Interviewer: What surface does this minibinder cover on its target, an NYN domain-containing protein from a Planctomycetota bacterium?

Designer: A helical stretch with neighbouring strands and loops, where leucines and other nonpolar side chains lie beside arginines and lysines.

Interviewer: The target sequence is: MSSALLVDTTSVFSFQQYLKKHDYPVQGNINYGALLESLHRNFPNGGFNPMLAFVAINPEHEGQQKFCAYLRNQQFIVDETDFRDAFVIPDKESPYQRLSTRIAYLAGMLAQKYDQRGGKRTLPHLVVVTDAFDVYYPLLDYIQNRGGAVTVAFFRRGLEDRWQRAGLFDEDSDVQFCDLSVDARVILGVDLGSTLGQRKGGSGLADFEL

The 64-residue binder starts as: MKVTFEDVAKVVKSGSFEDIEKLVERIPNDQLDEVSEMLKEFRKENPEYSKKDPGVALVLWLLE

Here is the predicted structure of the unmutated complex.
Amino acid sequence: MSSALLVDTTSVFSFQQYLKKHDYPVQGNINYGALLESLHRNFPNGGFNPMLAFVAINPEHEGQQKFCAYLRNQQFIVDETDFRDAFVIPDKESPYQRLSTRIAYLAGMLAQKYDQRGGKRTLPHLVVVTDAFDVYYPLLDYIQNRGGAVTVAFFRRGLEDRWQRAGLFDEDSDVQFCDLSVDARVILGVDLGSTLGQRKGGSGLADFEL
Amino acid sequence: MKVTFEDVAKVVKSGSFEDIEKLVERIPNDQLDEVSEMLKEFRKENPEYSKKDPGVALVLWLLE
Repeated sequence: MSSALLVDTTSVFSFQQYLKKHDYPVQGNINYGALLESLHRNFPNGGFNPMLAFVAINPEHEGQQKFCAYLRNQQFIVDETDFRDAFVIPDKESPYQRLSTRIAYLAGMLAQKYDQRGGKRTLPHLVVVTDAFDVYYPLLDYIQNRGGAVTVAFFRRGLEDRWQRAGLFDEDSDVQFCDLSVDARVILGVDLGSTLGQRKGGSGLADFEL
Repeated sequence: MKVTFEDVAKVVKSGSFEDIEKLVERIPNDQLDEVSEMLKEFRKENPEYSKKDPGVALVLWLLE
């Protein structure tokens, strides 16, 4: 049985931009082929179906249109959100929150219905590539009520403070974490390594603590 | 009132998040498994409709 995969591409882009601004030697563009390969290695049983992507783009930018075409060719179902809408319409959520809000709302409604019905269903597994894990809490409840699991996949450096605050790094956490940092060189074009336990001048993870 | 297969098919064909939301609210709790089977049957026969919106596809997957 396959897992569902959901990729928040703006989280990945924002993290690479953050690394660039803090003088990490980032080379090249984000390699989503390498991201998908890393995910398949971490979840080798059954692959992903569906595969979902949220993309914030300028619709007139040819490179970003080619990126969306690439994702669709890789069997992703892609939602293209105009990046500029969040800055023009003050009552609208930002493009970076659209996925989380829509999914969390519907998952919460489903969780309530299944809680009121009782009983168990099949075991779903959702893998989410995002730095906005805290807005997925209604989805966590829904999946737990059905005996399933949620895995958040990201680069540990981008999430450490938020994950500690939510208790996600605790030993008995009910949310699993897949650390993509071991593949950061091929995905982001920068070697993050595992330097959290080793102090090095200017190369530590301390810059991501909030 | 019970949700019919035609209700499910109409909502999936529209691909509208608002229509999915209204359908989910309407499902009687004792009909959840039946609606899940309707969704599986419709998507198996009509896979092109579930590819329009990632949020819709995920919610349909969660309902199944």

How are its variants judged?

Designer: Every structure and outcome is computed, by comparing modelled interfaces, rather than measured. The starting design has no reliable placement on the target.

Interviewer: What comes of asparagine in place of the binder's Asp33, histidine in place of Leu58 and glutamine in place of Leu63?

Designer: This variant is predicted to bind more weakly than the start. Neither docks convincingly, so contacts cannot explain the difference.

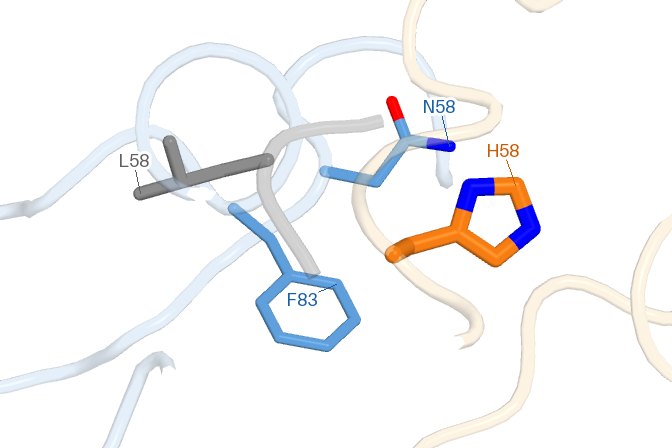
Histidine in place of Leu58 near target Asn58 and Phe83, with the old binder laid onto the new pose (old side chain gray, new orange, target blue). In every panel, a dashed line is a polar contact in that particular model; the text goes by what most predictions agree on, which may be fewer bonds.

Interviewer: And glycine in place of both Pro54 and Leu58?

Designer: That is expected to reduce affinity, so the starting design stays. Placement remains uncertain, though glycine's flexibility may loosen the binder's fourth helix, where both sit.

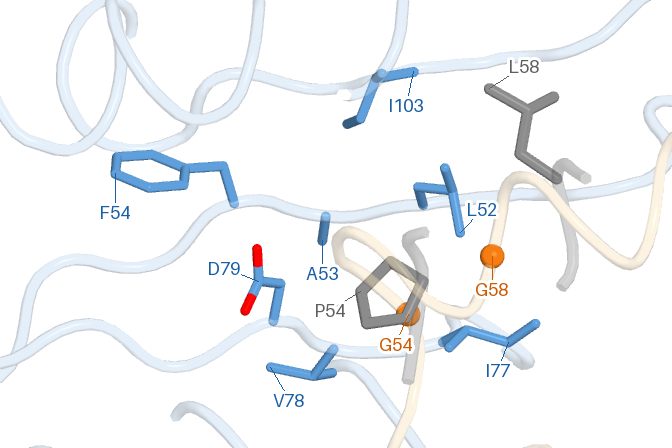
Glycine in place of Pro54 and Leu58, with target residues including Leu52, Phe54 and Ile77.

Interviewer: What about isoleucine in place of Val24, with glutamine in place of Glu48?

Designer: The pair is predicted to be advantageous and gives the best design so far. The binder now has a defined position. Ile24, in its second helix, rests against the target's Leu106, Met109, Leu110 and Lys113, with a backbone hydrogen bond to that lysine. The binder's Gln48, in a loop, makes no lasting contact. Isoleucine's extra carbon plausibly fills the nonpolar patch better, but neither mutation is tested alone.

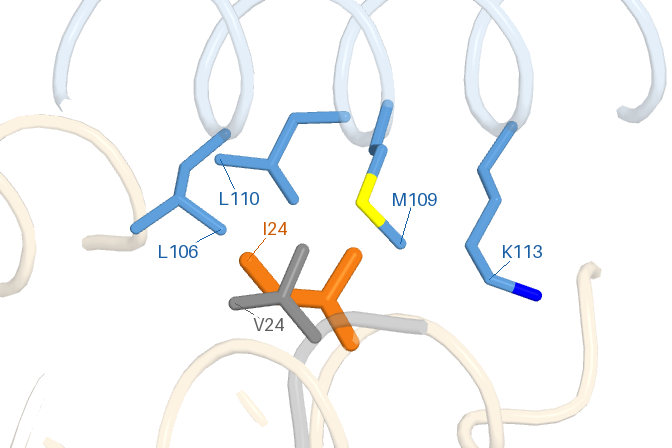
Isoleucine in place of Val24, with target Leu106, Met109, Leu110 and Lys113.

Interviewer: How does that design respond to alanine in place of Ile27 and valine in place of Leu32?

Designer: It is predicted to bind more weakly, and its placement becomes uncertain. Beforehand, the binder's loop residue Ile27 makes a backbone hydrogen bond to target Lys113, while Leu32, in the third helix, lies against target Lys113, Tyr114 and Arg117. Smaller side chains may support this region less well.

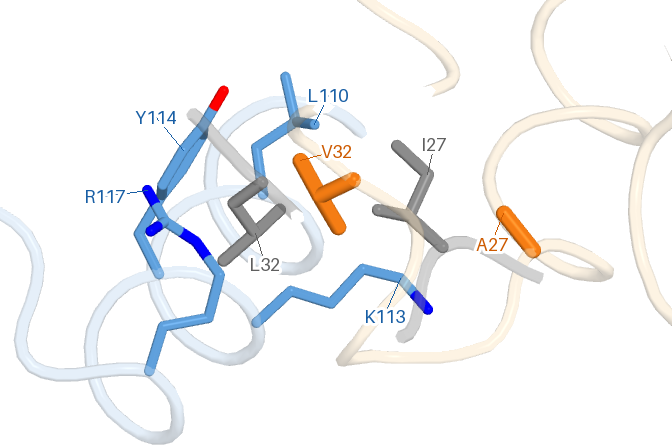
Valine in place of Leu32 and alanine in place of Ile27, with target Leu110, Lys113, Tyr114 and Arg117.

Interviewer: Take glycine in place of Asp33, arginine in place of Pro54 and tyrosine in place of Trp61.

Designer: Together they are predicted to be severely damaging, leaving no dependable pose. In the best design so far, Asp33 forms a salt bridge with target Arg117, Pro54 covers target residues including Leu52, Phe54 and Ile77, and Trp61 lies by target Ala4 and Pro50. Disturbing any of these could be responsible.

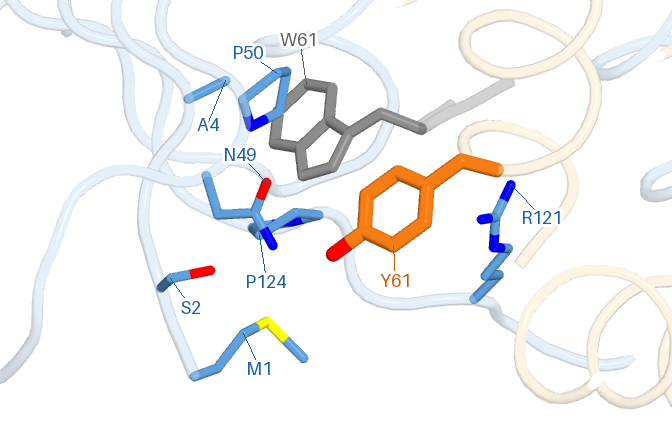
Tyrosine in place of Trp61, laid onto the earlier pose near target Ala4, Pro50 and Pro124.

Interviewer: What of leucine in place of Glu21, methionine in place of Leu58 and glutamine in place of Glu64?

Designer: These are expected to reduce affinity sharply. The binder's Glu21 hydrogen-bonds to target Tyr105, its Leu58 meets target Leu52, Ile103 and Leu139, and its Glu64 grazes target Arg121. The variant cannot be placed reliably, and the cause stays unresolved.

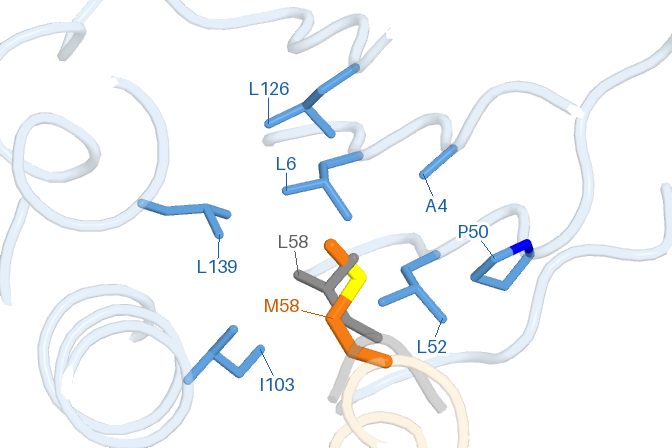
Methionine in place of Leu58, with target residues including Leu52, Ile103 and Leu139.

Interviewer: And valine in place of Phe17, leucine in place of Ile20 and lysine in place of Ala57?

Designer: This variant is predicted to bind far more tightly, and all three mutations carry forward. The binder shifts. In its second helix, Phe17 lies against target Leu99, Arg102 and Leu106, whereas Val17 sits on the target's strands, at Leu52, Phe54 and Asp79. Binder position 20 still just brushes target Leu106, and position 57 still skims target Ile77.

Elsewhere, the binder's Glu21 trades its hydrogen bond to target Tyr105 and contact with Leu106 for a salt bridge to Arg102. Its Glu25 and Asn29 gain hydrogen bonds to target Tyr105 and Lys113 respectively, while its Ile24 loses the backbone bond. The smaller valine may permit this reseating, but the credit belongs to the set.

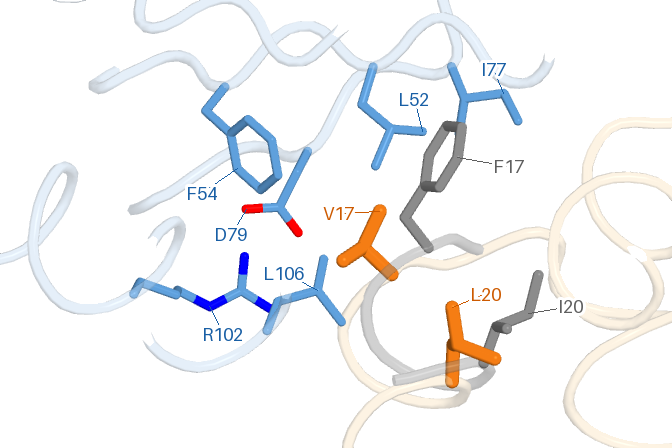
Valine in place of Phe17 and leucine in place of Ile20, with the old binder laid onto the new pose near target Leu52, Phe54, Asp79 and Leu106.

Interviewer: What does glycine in place of Leu60 do?

Designer: Here it is predicted to be very damaging, and the docking becomes unreliable. Leu60, in the binder's fourth helix, has no consistent contact with the target, so contacts offer no explanation.

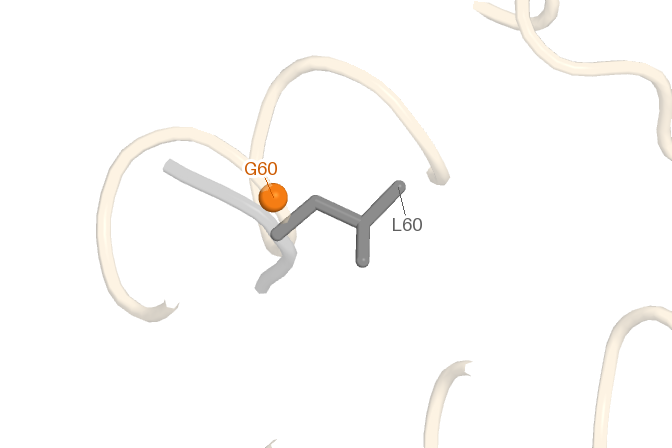
Glycine in place of Leu60, with no target residue close enough to draw.

Interviewer: How about glutamate in place of Lys13 and glutamine in place of Glu41?

Designer: They are predicted to be tolerated, with little change, and are not kept. These positions, in the binder's first and third helices, stay off the interface, which probably explains why the charge changes matter little.

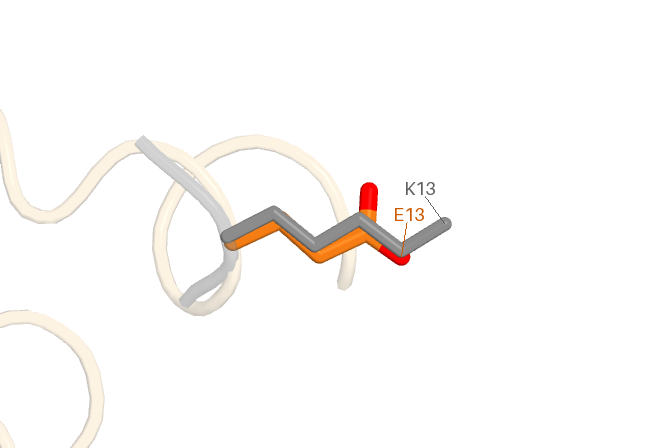
Glutamate in place of Lys13, with no target residue in range.

Interviewer: Consider valine in place of Ile27, tyrosine in place of Leu58 and isoleucine in place of Leu62.

Designer: Much weaker binding is predicted, with no trustworthy placement. Originally the binder's Ile27 has its backbone bond to target Lys113, its Leu58 touches target Ile77, and its Leu62 nestles against target Leu110 and Lys113. A bulky ring or altered branching may fit poorly, though the effects cannot be separated.

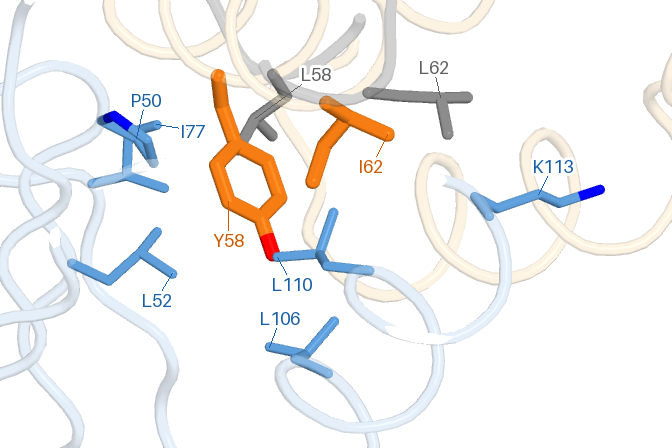
Isoleucine in place of Leu62 and tyrosine in place of Leu58, near target Leu52, Ile77, Leu110 and Lys113.

Interviewer: And tyrosine in place of Leu39?

Designer: It is expected to enhance affinity and joins the best design so far. Neither side chain, in the binder's third helix, engages the target steadily. An effect on the binder's own packing is possible, but the contacts do not explain the gain.

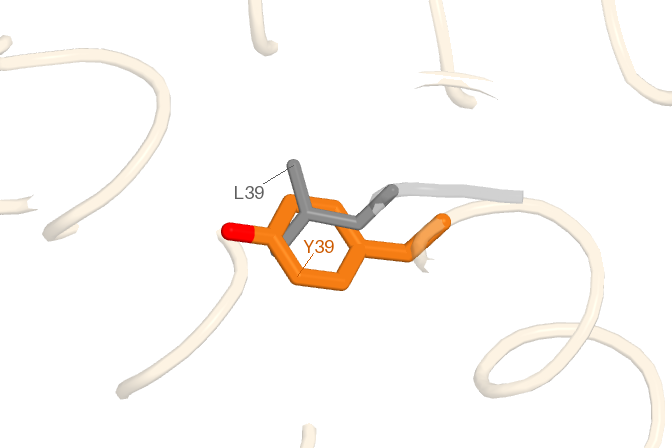
Tyrosine in place of Leu39, with no target residue near enough to show.

Interviewer: What follows from methionine in place of Ile24, glutamate in place of Asp33 and arginine in place of Lys57?

Designer: The combination is predicted to be damaging. Met24 keeps contact with target Met109 and Leu110, exchanging packing against Lys113 for a backbone hydrogen bond, and the binder's Arg57 stays peripheral. Its Glu33 loses the salt bridge to target Arg117, and its Leu32 loses contact with target Lys113. Length may therefore matter alongside charge at position 33, though that mutation is not isolated.

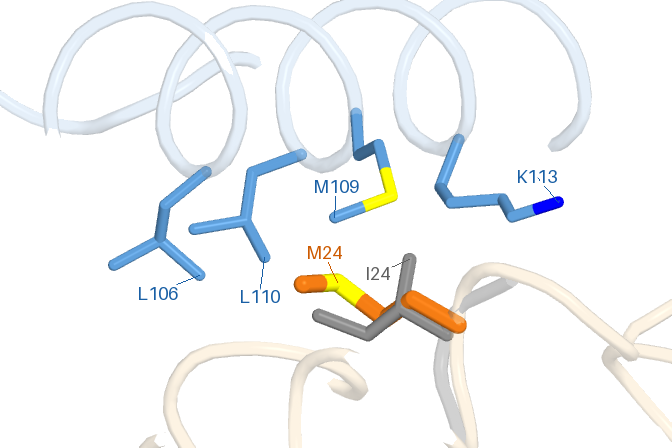
Methionine in place of Ile24, with target Leu106, Met109, Leu110 and Lys113.

Interviewer: What about glutamate in place of Lys57?

Designer: That alone is expected to reduce affinity greatly, and no clear pose remains. The lysine only brushes target Asn49, Pro50 and Ile77, which hardly explains the loss. Reversing the charge may upset the electrostatics around the binder's fourth helix.

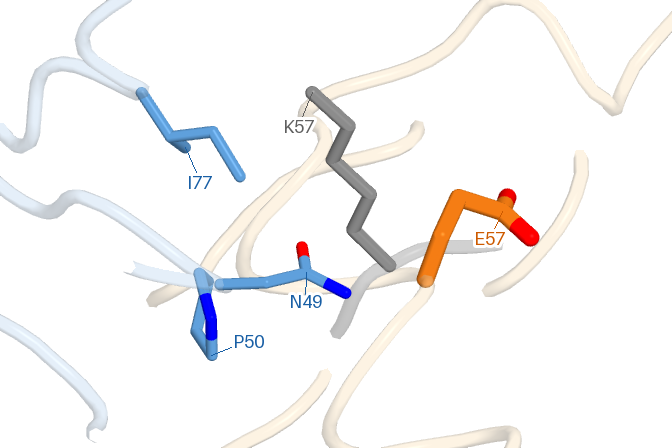
Glutamate in place of Lys57, laid onto the earlier pose beside target Asn49, Pro50 and Ile77.

Interviewer: And leucine in place of both Glu21 and Glu25?

Designer: The variant is predicted to bind more weakly. Both leucines lie against target Tyr105, but the salt bridge to target Arg102 and the hydrogen bond to that tyrosine disappear. The binder's Glu18 picks up the arginine, while its Leu62 and Glu64 lose contacts with target Lys113 and Arg121. Nonpolar packing apparently does not make up for these losses.

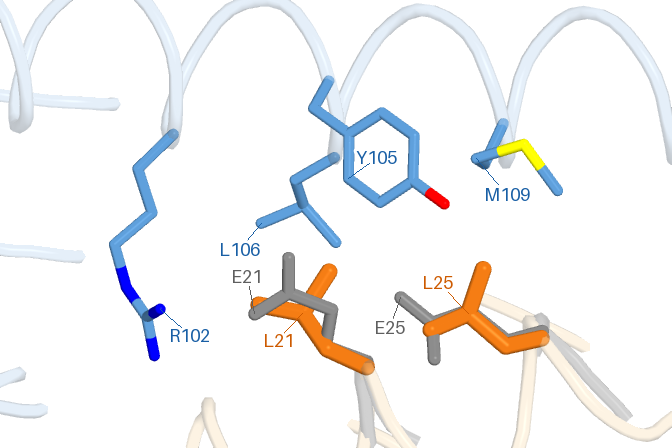
Leucine in place of Glu21 and Glu25, with target Arg102, Tyr105, Leu106 and Met109.

Interviewer: How does glutamate in place of Trp61 fare?

Designer: It is predicted to be highly damaging, and the binder's position becomes uncertain. The tryptophan spans target Ala4, Leu6, Pro50, Leu52, Leu106 and Leu110, with a backbone hydrogen bond to Tyr114. Glutamate probably cannot fill that nonpolar hollow, and burying a charge is costly.

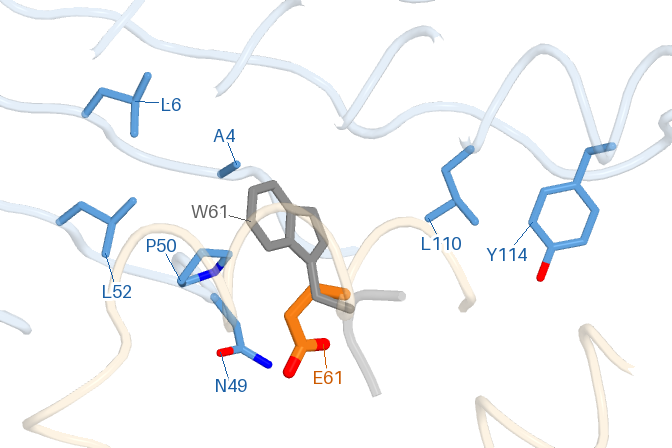
Glutamate in place of Trp61, near target Ala4, Leu6, Pro50, Leu52, Leu110 and Tyr114.

Interviewer: What happens with lysine in place of Glu21?

Designer: It is predicted to be tolerated, leaving affinity about the same, and is not kept. Lysine brings a positive charge near target Arg102 but still lies along Tyr105 and Met109. The binder's Glu18 takes over the salt bridge, which may compensate.

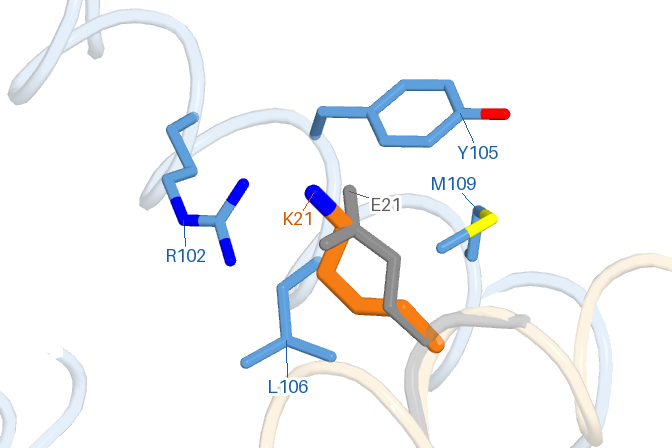
Lysine in place of Glu21, with target Arg102, Tyr105, Leu106 and Met109.

Interviewer: And phenylalanine in place of Val17, with valine in place of Ile24?

Designer: Restoring these starting residues is expected to reduce affinity steeply, with no convincing pose. The ring may be too large where Val17 meets target Leu52, Phe54 and Asp79, and valine may underfill the spot by target Met109, Leu110 and Lys113. Either or both could matter.

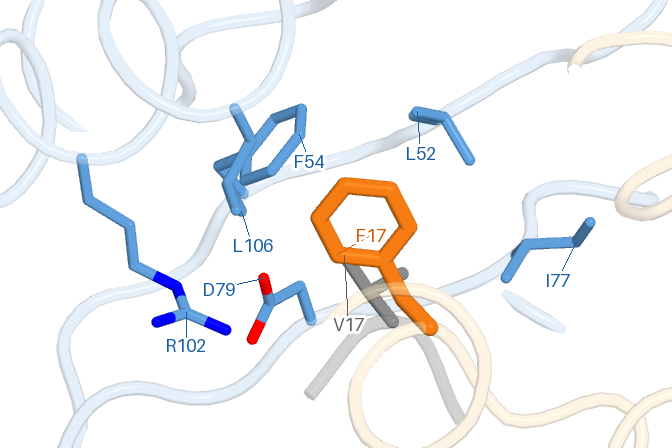
Phenylalanine in place of Val17, with target residues including Leu52, Phe54 and Asp79.

Interviewer: What does glycine in place of Leu60 do in the current design?

Designer: Now it is predicted to be advantageous, and it is kept. Where leucine has no steady contact, glycine grazes target Arg121. The binder's Asp33 gains a salt bridge to target Lys120 and its Leu62 a backbone hydrogen bond to target Arg121, although its Trp61 leaves target Leu106. Glycine may let the chain's end settle against the target's loop. Yet the same mutation is predicted to be very damaging when the only difference is leucine at binder position 39, so the benefit seems to depend on context, for reasons the contacts do not reveal.

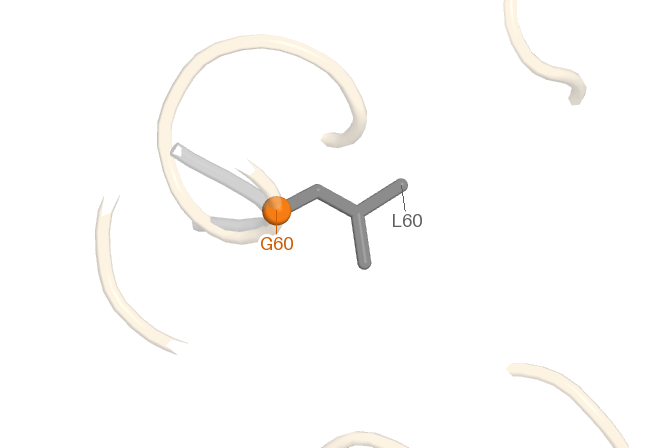
Glycine in place of Leu60, with no target residue close enough to draw.

Interviewer: Which design is best overall?

Designer: That one, which is predicted to bind far more tightly than the start, with a confidently modelled interface. It carries Val17, Leu20, Ile24, Tyr39, Gln48, Lys57 and Gly60.

Its sequence is: MKVTFEDVAKVVKSGSVEDLEKLIERIPNDQLDEVSEMYKEFRKENPQYSKKDPGVKLVGWLLE

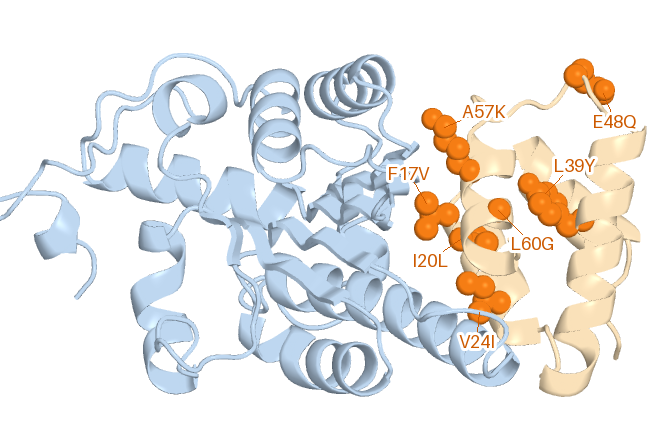
The whole final complex, with the target pale blue, the binder pale orange and side chains that differ from the start as orange spheres.

Interviewer: So what does this target want from a binder?

Designer: The predictions favor a closely fitted nonpolar centre. On the binder, that means a large aromatic at 61 for the hollow by target Leu6 and Leu52, isoleucine at 24 and leucines at 32 and 62 against the helical stretch, and a compact valine at 17, proline at 54 and leucine at 58 over the strands.

Around that, they favor polar partners: aspartate at 33 for target Arg117 and Lys120, glutamate at 25 for target Tyr105, asparagine at 29 for target Lys113, and an acid at 21 or 18 for target Arg102. Backbone hydrogen bonds at binder positions 27 and 62 to 64 also engage the target's basic residues.

They disfavor glutamate at 57 or 61, leucines at both 21 and 25, and glycine at 60 with leucine still at 39. Reshaping the nonpolar contacts also looks risky, though most of that evidence comes from combined mutations.